# Editing a helical minibinder against ribosomal protein bS6

The binder covers a face of small ribosomal subunit protein bS6 from Trichlorobacter lovleyi that is built from β-strands and adjoining loops, with aliphatic and aromatic side chains lying among charged ones. The binder has 66 residues and meets this surface with two helices.

Target sequence: MRKYETIFILQPDLAEDDVKSVTDKVQDVVASLKGDFHRLDDWGTRKLAYAIRKFPRGRYYYLRFDGGAQLVAELERRLRLDEKVLRFLSVNITDEPEKKVAERKPVIEAAEAPEAAEAAAE

Starting binder sequence: FEELEQRIRDIIAMIRDLQVVLREFRGEAGTPRIRRQIPITIRLIPRLERMLARVRRRLARARAAQ

Backbone model:
Amino acid sequence: MRKYETIFILQPDLAEDDVKSVTDKVQDVVASLKGDFHRLDDWGTRKLAYAIRKFPRGRYYYLRFDGGAQLVAELERRLRLDEKVLRFLSVNITDEPEKKVAERKPVIEAAEAPEAAEAAAE
Amino acid sequence: FEELEQRIRDIIAMIRDLQVVLREFRGEAGTPRIRRQIPITIRLIPRLERMLARVRRRLARARAAQ
């Protein structure tokens, strides 16, 4: 289970039913693929750095959830196909800023170097 | 290569968008709702910058393998 943040940006002047359609879809994808939904924040309609499809503004949403890589892939697939979505990007935040417990990775390099014990037998 | 290049462009575009949004949020910091969004935006930008660096390294390795 990995931790993700997804930003998605909707067209600025959607009817509330269209907005609800997208936000419901996002929550349903997380639930149906057994993800852990944390929060979905409406950041409001804000400027874009550059216009997208002639829209100079977009409605920004912030989604925080946990799930597997297949959940993220399906979520992004759904967003990519949805014409109401101008832009989206997901960020894997599983790497806690503190520490990693990935000590077994070095073993892969040393798996075939047991010759030191042989030399000591002299 | 083109997929990694497109991903790089997408990340840069989102960083620029979030920088604009953060500026707007700071201009409105008196609103309680905006005050909660500012810390999230501040942390997202460097997370995206780290992801950008990672994708750039993958592209460089792919080119060196040729």
């Amino acid at each position: 289970m990995r931790k993700y943040e997804t930003i998605f940006i909707l067209q600025p002047d959607l009817a509330e039913d269209d907005v609800k359609s997208v936000t419901d879809k996002v929550q349903d994808v997380v639930a149906s693929l057994k993800g852990d939904f944390h929060r979905l924040d409406d950041w409001g309609t804000r400027k874009l750095a550059y216009a997208i499809r002639k829209f100079p503004r977009g409605r920004y949403y912030y989604l925080r959830f946990d799930g597997g890589a297949q959940l993220v892939a399906e979520l992004e697939r759904r967003l990519r196909l949805d014409e109401k979505v101008l832009r989206f990007l997901s960020v894997n935040i599983t790497d806690e800023p503190e520490k990693k417990v990935a000590e077994r990775k070095p073993v892969i390099e040393a798996a075939e170097a047991p010759e030191a014990a042989e030399a000591a037998a002299e | 290569f083109e997929e990694l290049e497109q991903r790089i462009r997408d990340i840069i575009a989102m960083i620029r968008d979030l920088q604009v949004v953060l500026r707007e949020f700071r201009g409105e910091a008196g609103t309680p709702r905006i005050r909660r969004q500012i810390p999230i935006t501040i942390r997202l930008i460097p997370r995206l910058e780290r992801m950008l660096a990672r994708v750039r390294r993958r592209l460089a390795r792919a080119r060196a393998a040729q």

Helix 1 runs from target I7, I9 and R87–L89 toward W43 and R46–Y50, while helix 2 crosses target W43, Y62, E5 and V91. All structures and changes in binding described here come from computational prediction, and none has been observed experimentally. Each design is made from and compared with the parent sequence, the best one so far.

## 1. R33Y/L48V/M51F

In helix 2, binder R33 hydrogen-bonds to the backbone of target D42, binder L48 rests on target L89 and V91, and binder M51 also meets L89. The predicted effect is strongly negative. The binder cannot be placed reliably, so its new contacts are unknown. Disturbed packing over target L89 is one possible cause, but the edits cannot be separated.

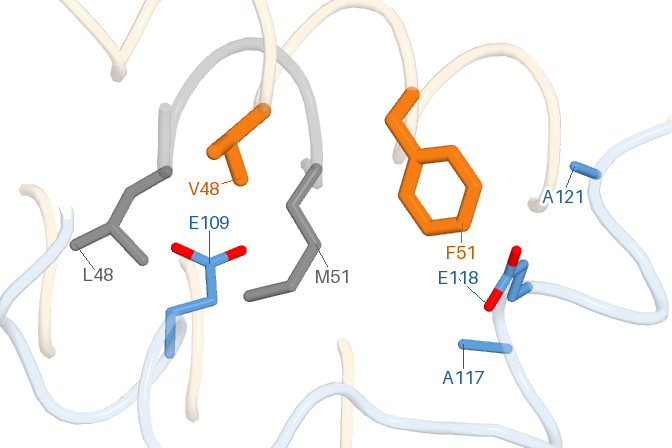
M51F and L48V with target E109, A117, E118 and A121, the old binder overlaid on the new pose (old side chains gray, new ones orange, target residues blue). Throughout, dashed lines are the polar contacts of just the one model drawn; only those that persist from model to model count as bonds in the text.

## 2. F25L

Binder F25 lies against target W43 and R46. With leucine there, the predicted effect is neutral, and the parent sequence stays. L25 only grazes target R46, while binder R33 and Q37 gain hydrogen bonds to the target's W43 backbone and R46, respectively. Either the ring contributes little or these bonds make up for its loss.

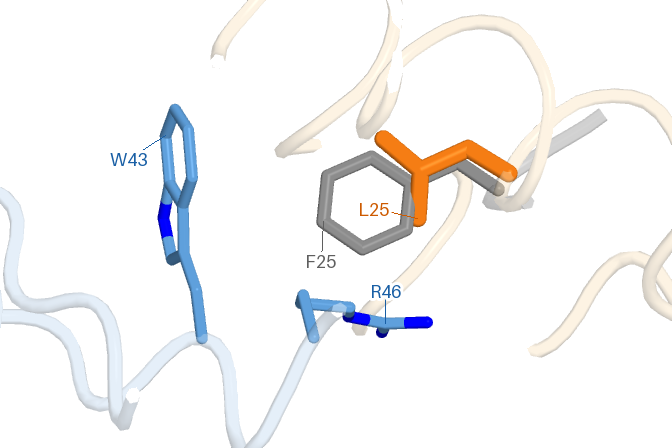
F25L beside target W43 and R46.

## 3. E3P/D17L/F25L

Binder E3 has no regular partner, and F25 touches target W43 and R46. Binder D17 sits against target L48 and Y60, hydrogen-bonds to the A49 backbone and forms a salt bridge with R87. The predicted effect is negligible, and the edits are not kept. In a shifted pose, L17 contacts target L48, Y50 and R87, and binder R23 pairs with target E112. These contacts may offset the aspartate's lost polar bonds.

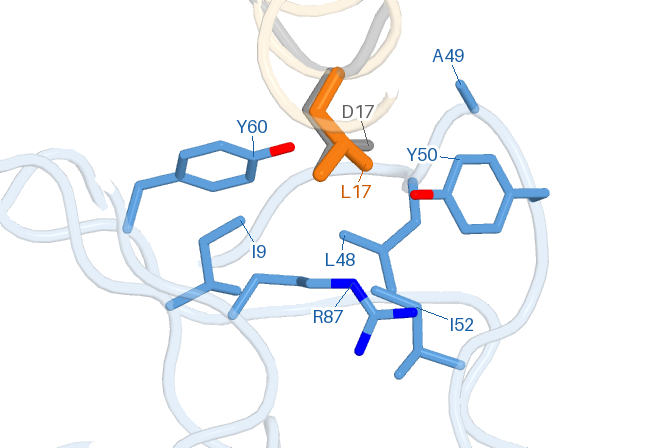
D17L among target L48, Y50, Y60 and R87, with the old binder overlaid on the new pose.

## 4. E24W

Binder E24 forms a salt bridge with target R46 and leans on K47. Tryptophan has a negative predicted effect. Its ring lies against target R46 but offers no countercharge, which suggests that an acid suits this basic edge better than extra bulk does.

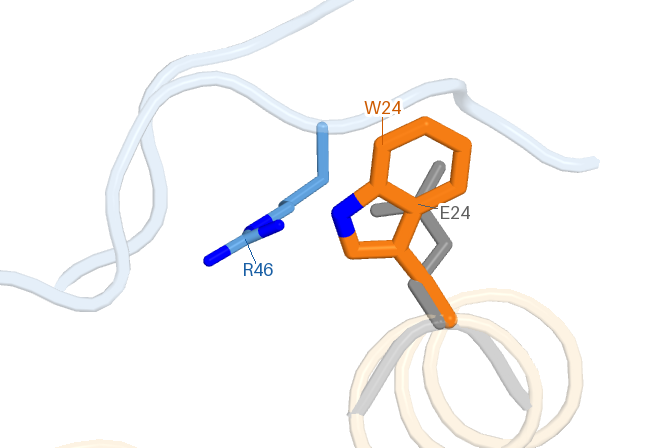
E24W next to target R46, with the old binder superimposed on the new pose.

## 5. D17Q/V21D/L44F

Binder D17 bonds to target A49 and R87, V21 touches target R46 and Y60, and L44 covers target E5, I7 and Y62. Together the edits give a negative predicted effect. As the pose moves, Q17 hydrogen-bonds to target Y60 and the K47 and A49 backbone, D21 pairs with target R46, and F44 trades target Y62 for V91. Stripping water from a new charge at position 21 may cost more than its salt bridge returns, though that edit is not isolated.

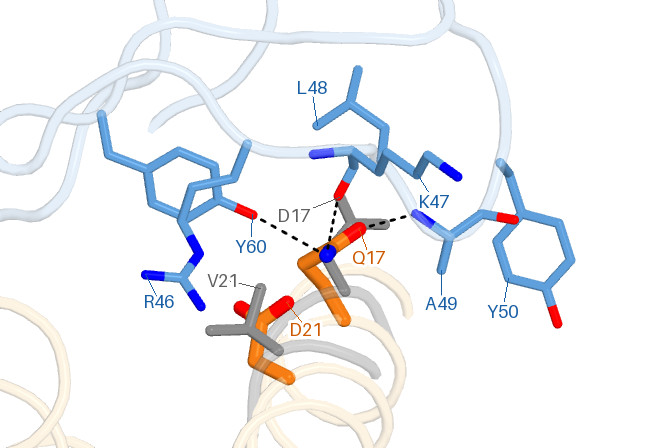
D17Q and V21D near target R46, K47, A49 and Y60, the old binder overlaid on the new pose.

## 6. V20D/E24Q/R33N

Binder V20 rests on target K47 and A49, E24 pairs with target R46, and R33 bonds to the target D42 backbone. The predicted effect is negative. N33 keeps that backbone bond, but D20 and Q24 make only glancing contact. As in design 4, losing the acid at position 24 is a plausible cause, here alongside lost valine packing.

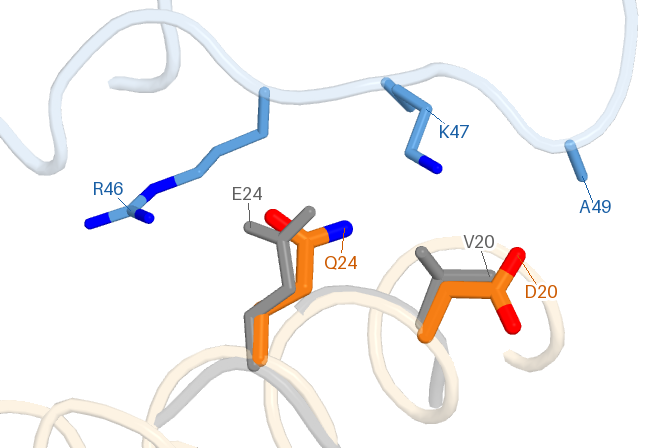
E24Q and V20D with target R46, K47 and A49, the old binder overlaid on the new pose.

## 7. M14E/Q37W/M51Y

Binder M14 nestles among target I7, I9, R87, F88 and L89, while Q37 touches target W43 and M51 touches target L89. The predicted effect is probably negative, and the parent sequence is retained. In an altered pose, E14 bonds to target Y60 and R87, W37 contacts target D41 and W43, and Y51 moves to alanines in the target's C-terminal tail. A carboxylate may be a poor match for the largely nonpolar site around position 14.

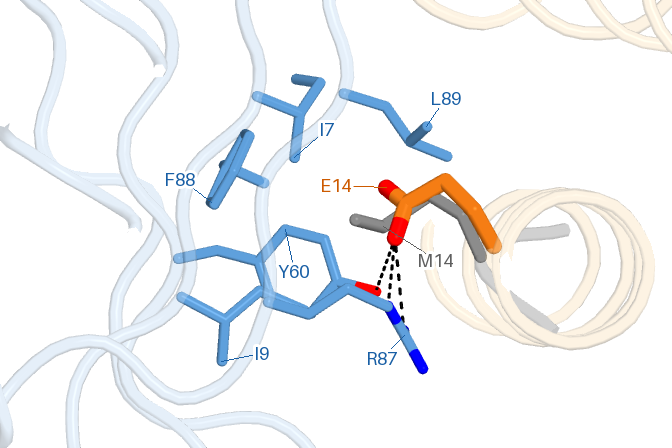
M14E among target I7, I9, Y60, R87, F88 and L89.

## 8. L18F/F25V/Q37Y

Binder L18 brushes target W43, F25 and Q37 lie more fully against it, and F25 also meets target R46. Here the predicted effect is negative by a wide margin. No reliable placement emerges, so contacts cannot explain the result. Reshaping several neighbours of the same tryptophan at once might spoil the fit.

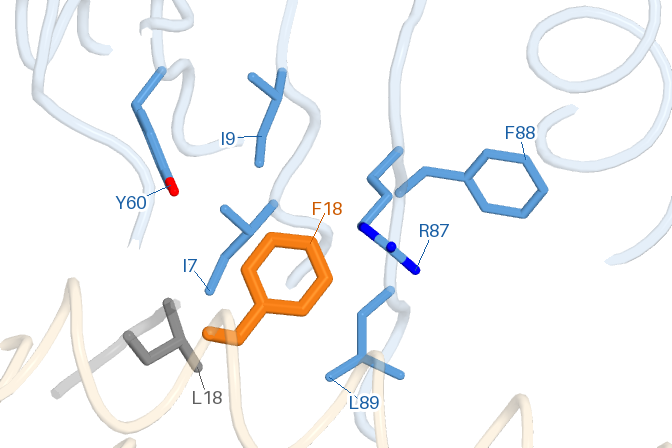
L18F with target I7, I9, Y60 and R87–L89, the old binder superimposed on the new pose.

## 9. E2P/R33E/Q37N

Binder E2 makes no lasting contact, R33 bonds to the target D42 backbone, and Q37 rests on target W43. The predicted effect is strongly positive, and this design becomes the parent sequence. N37 stays against target W43 and adds a hydrogen bond to it, while neither P2 nor E33 engages the target consistently. The shorter amide may be better placed for the tryptophan, but the gain belongs to the three edits together.

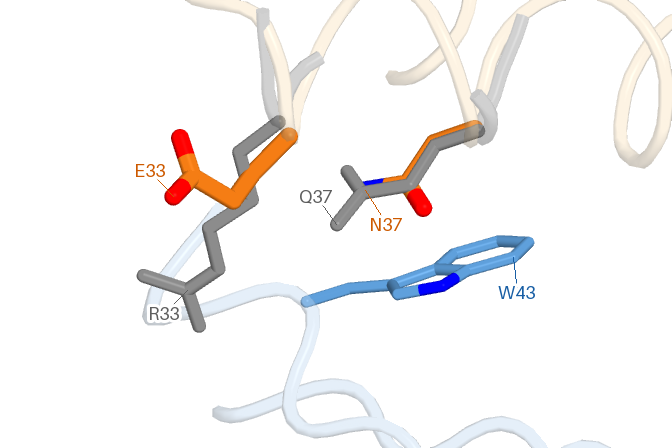
Q37N and R33E with target W43, the old binder overlaid on the new pose.

## 10. F25L/N37Q/E49R

Binder F25 contacts target W43 and R46, N37 hydrogen-bonds to target W43, and E49 has no regular partner. The predicted effect comes out negative. Q37 touches the tryptophan without the bond, L25 only skims target R46, and in a shifted pose R49 pairs with target E118 and E122. Since F25L alone is neutral in design 2, the lost hydrogen bond is a reasonable suspect, as is binder E24's loss of contact with target K47.

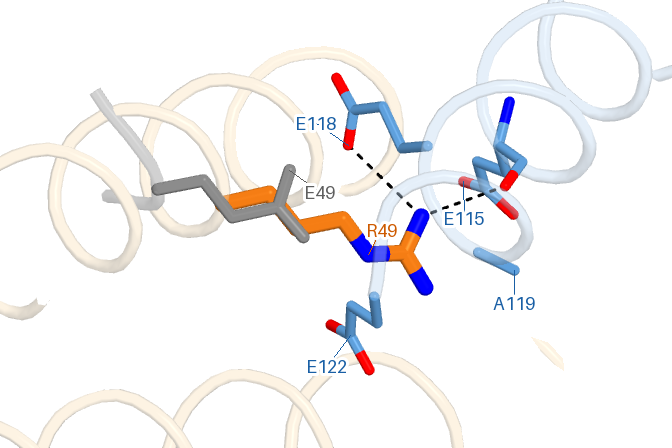
E49R near target E115, E118, A119 and E122.

## 11. L48F

Binder L48 sits over target L89 and V91. Phenylalanine has a positive predicted effect and is carried forward. F48 keeps the same partners, and binder L18 now reaches target I7. The larger, flat side chain probably covers this hydrophobic stretch of strand more completely.

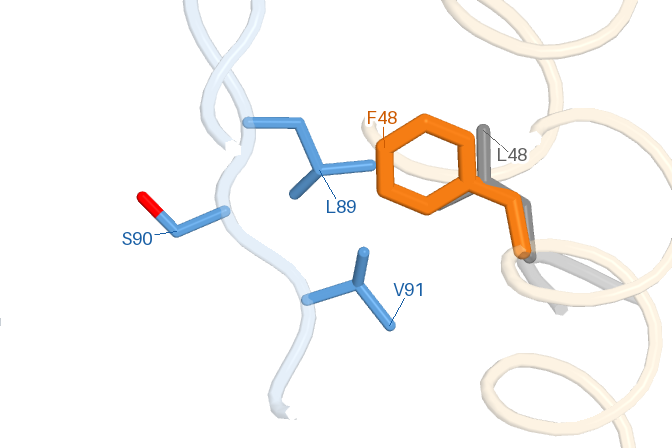
L48F beside target L89, S90 and V91.

## 12. I42T/F48A/M51R

Binder I42 makes no persistent contact, whereas F48 and M51 both cover target L89 and V91. The predicted effect is negative. A48 scarcely reaches those residues, R51 hydrogen-bonds to the target S90 backbone instead, and binder I11 and L18 lose their contacts with target L89 and I7. Read with designs 1 and 11, this suggests that the patch favors substantial nonpolar side chains.

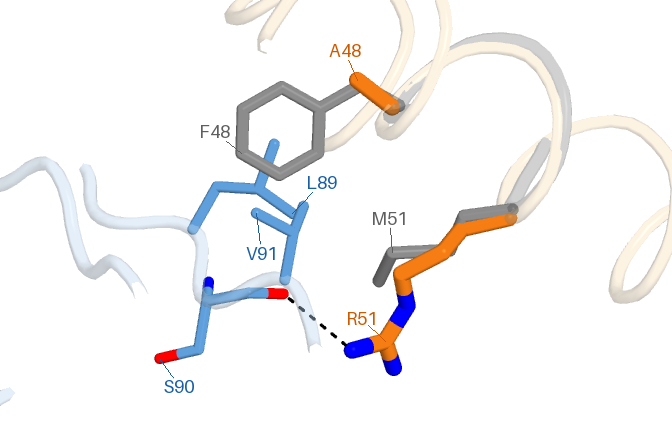
F48A and M51R with target L89, S90 and V91, the old binder overlaid on the new pose.

## 13. E3A/R16Q/E33R

Binder R16 hydrogen-bonds to target Y50, while E3 and E33 have no consistent partners. The predicted effect is positive, so all three edits enter the parent sequence. Q16 only brushes target A49 and Y50, and A3 and R33 make no lasting contact, leaving the gain unexplained. The return to arginine does suggest that glutamate at position 33 is not essential to the gain in design 9.

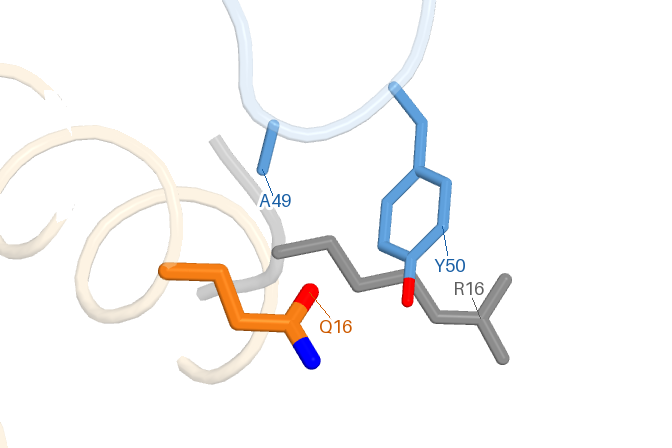
R16Q beside target A49 and Y50.

## 14. I40T

Binder I40 lies against target W43 and Y62. Threonine leaves predicted binding essentially unchanged and is not kept. T40 retains both aromatic contacts and hydrogen-bonds to target R39, but binder N37 loses its bond to target W43. The gain and loss may cancel.

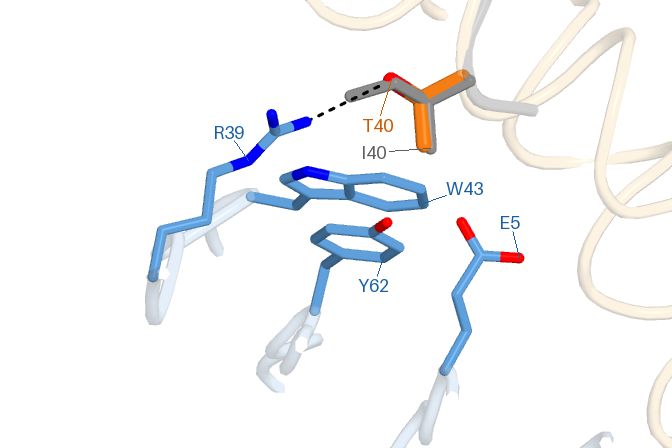
I40T among target E5, R39, W43 and Y62.

## 15. D17W/R47G/R54Y

Binder D17 bonds to target A49 and R87, R47 pairs with target E5 and E96 while touching I93, and R54 has no regular partner. A large negative predicted effect follows. The pose shifts, with W17 spreading over target I9, L48–Y50, I52, Y60 and R87. G47 hardly meets target V91, and Y54 reaches target E122. Lost salt bridges, tryptophan's bulk and glycine's tendency to loosen helices could all contribute.

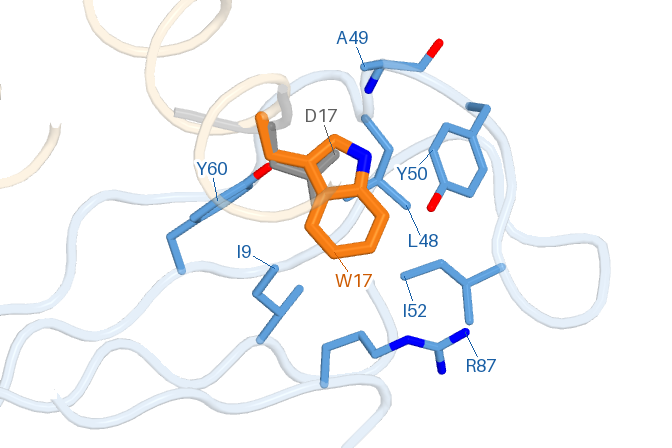
D17W among target I9, L48–Y50, I52, Y60 and R87.

## 16. R7G/F25E/I34Q

Binder R7 grazes target L89, F25 lies on target W43 and R46, and I34 just reaches target R46. For this combination the predicted effect is negative. G7 has no stable contact, and E25 and Q34 touch target W43 and R46 only lightly. Binder E24 loses its bond to the target K47 backbone, and binder E28 its salt bridge with target R46. Loosening along this edge may be responsible, as may a glycine within helix 1.

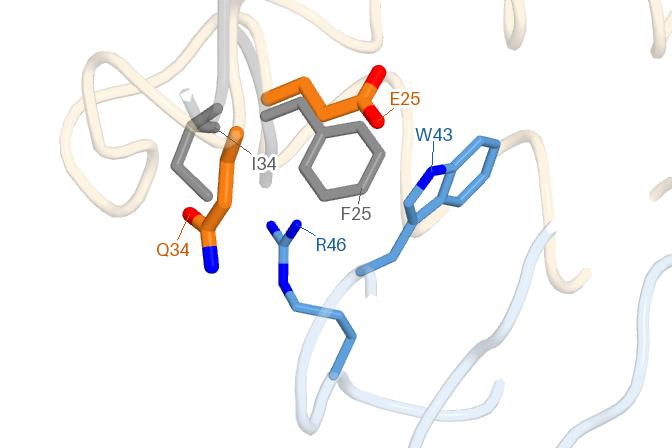
F25E and I34Q near target W43 and R46.

## The final design and what this target favors

Design 13 is the best overall, carrying E2P/E3A/R16Q/Q37N/L48F relative to the start. Their combined predicted effect is strongly positive, and the interface is modelled with confidence.

Final binder sequence: FPALEQRIRDIIAMIQDLQVVLREFRGEAGTPRIRRNIPITIRLIPRFERMLARVRRRLARARAAQ

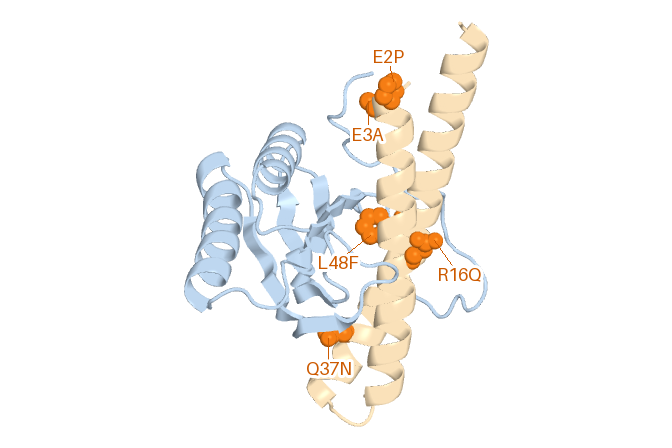
The whole final complex, with the target pale blue, the binder pale orange and side chains that differ from the start as orange spheres.

The predictions favor nonpolar cover over target I7, L89 and V91, supplied by binder I11, M14, L18, L44 and F48. Phenylalanine at position 48 is the only gain traced to a single edit. Around target W43, they favor a design with a short, hydrogen-bonding amide at binder position 37, flanked by F25 and I40, where leucine and threonine respectively are tolerated.

Around this core, the predictions favor complementary charges: binder D17 against target R87, binder E24 and E28 against target R46, binder R47 against target E5 and E96, and binder R50 against E96. Small nonpolar side chains, binder V20 and V21, fit along target R46–A49. Position 24 has the clearest evidence for an acid, whereas position 17 accepts leucine in one combination.

The models disfavor removing the acid at binder position 24. Less certainly, because those edits come in groups, they also disfavor shrinking position 48, placing acids at the nonpolar positions 14, 20, 21 and 25, and putting glycine in either helix. New contacts with the target's acidic tail accompany no predicted improvement.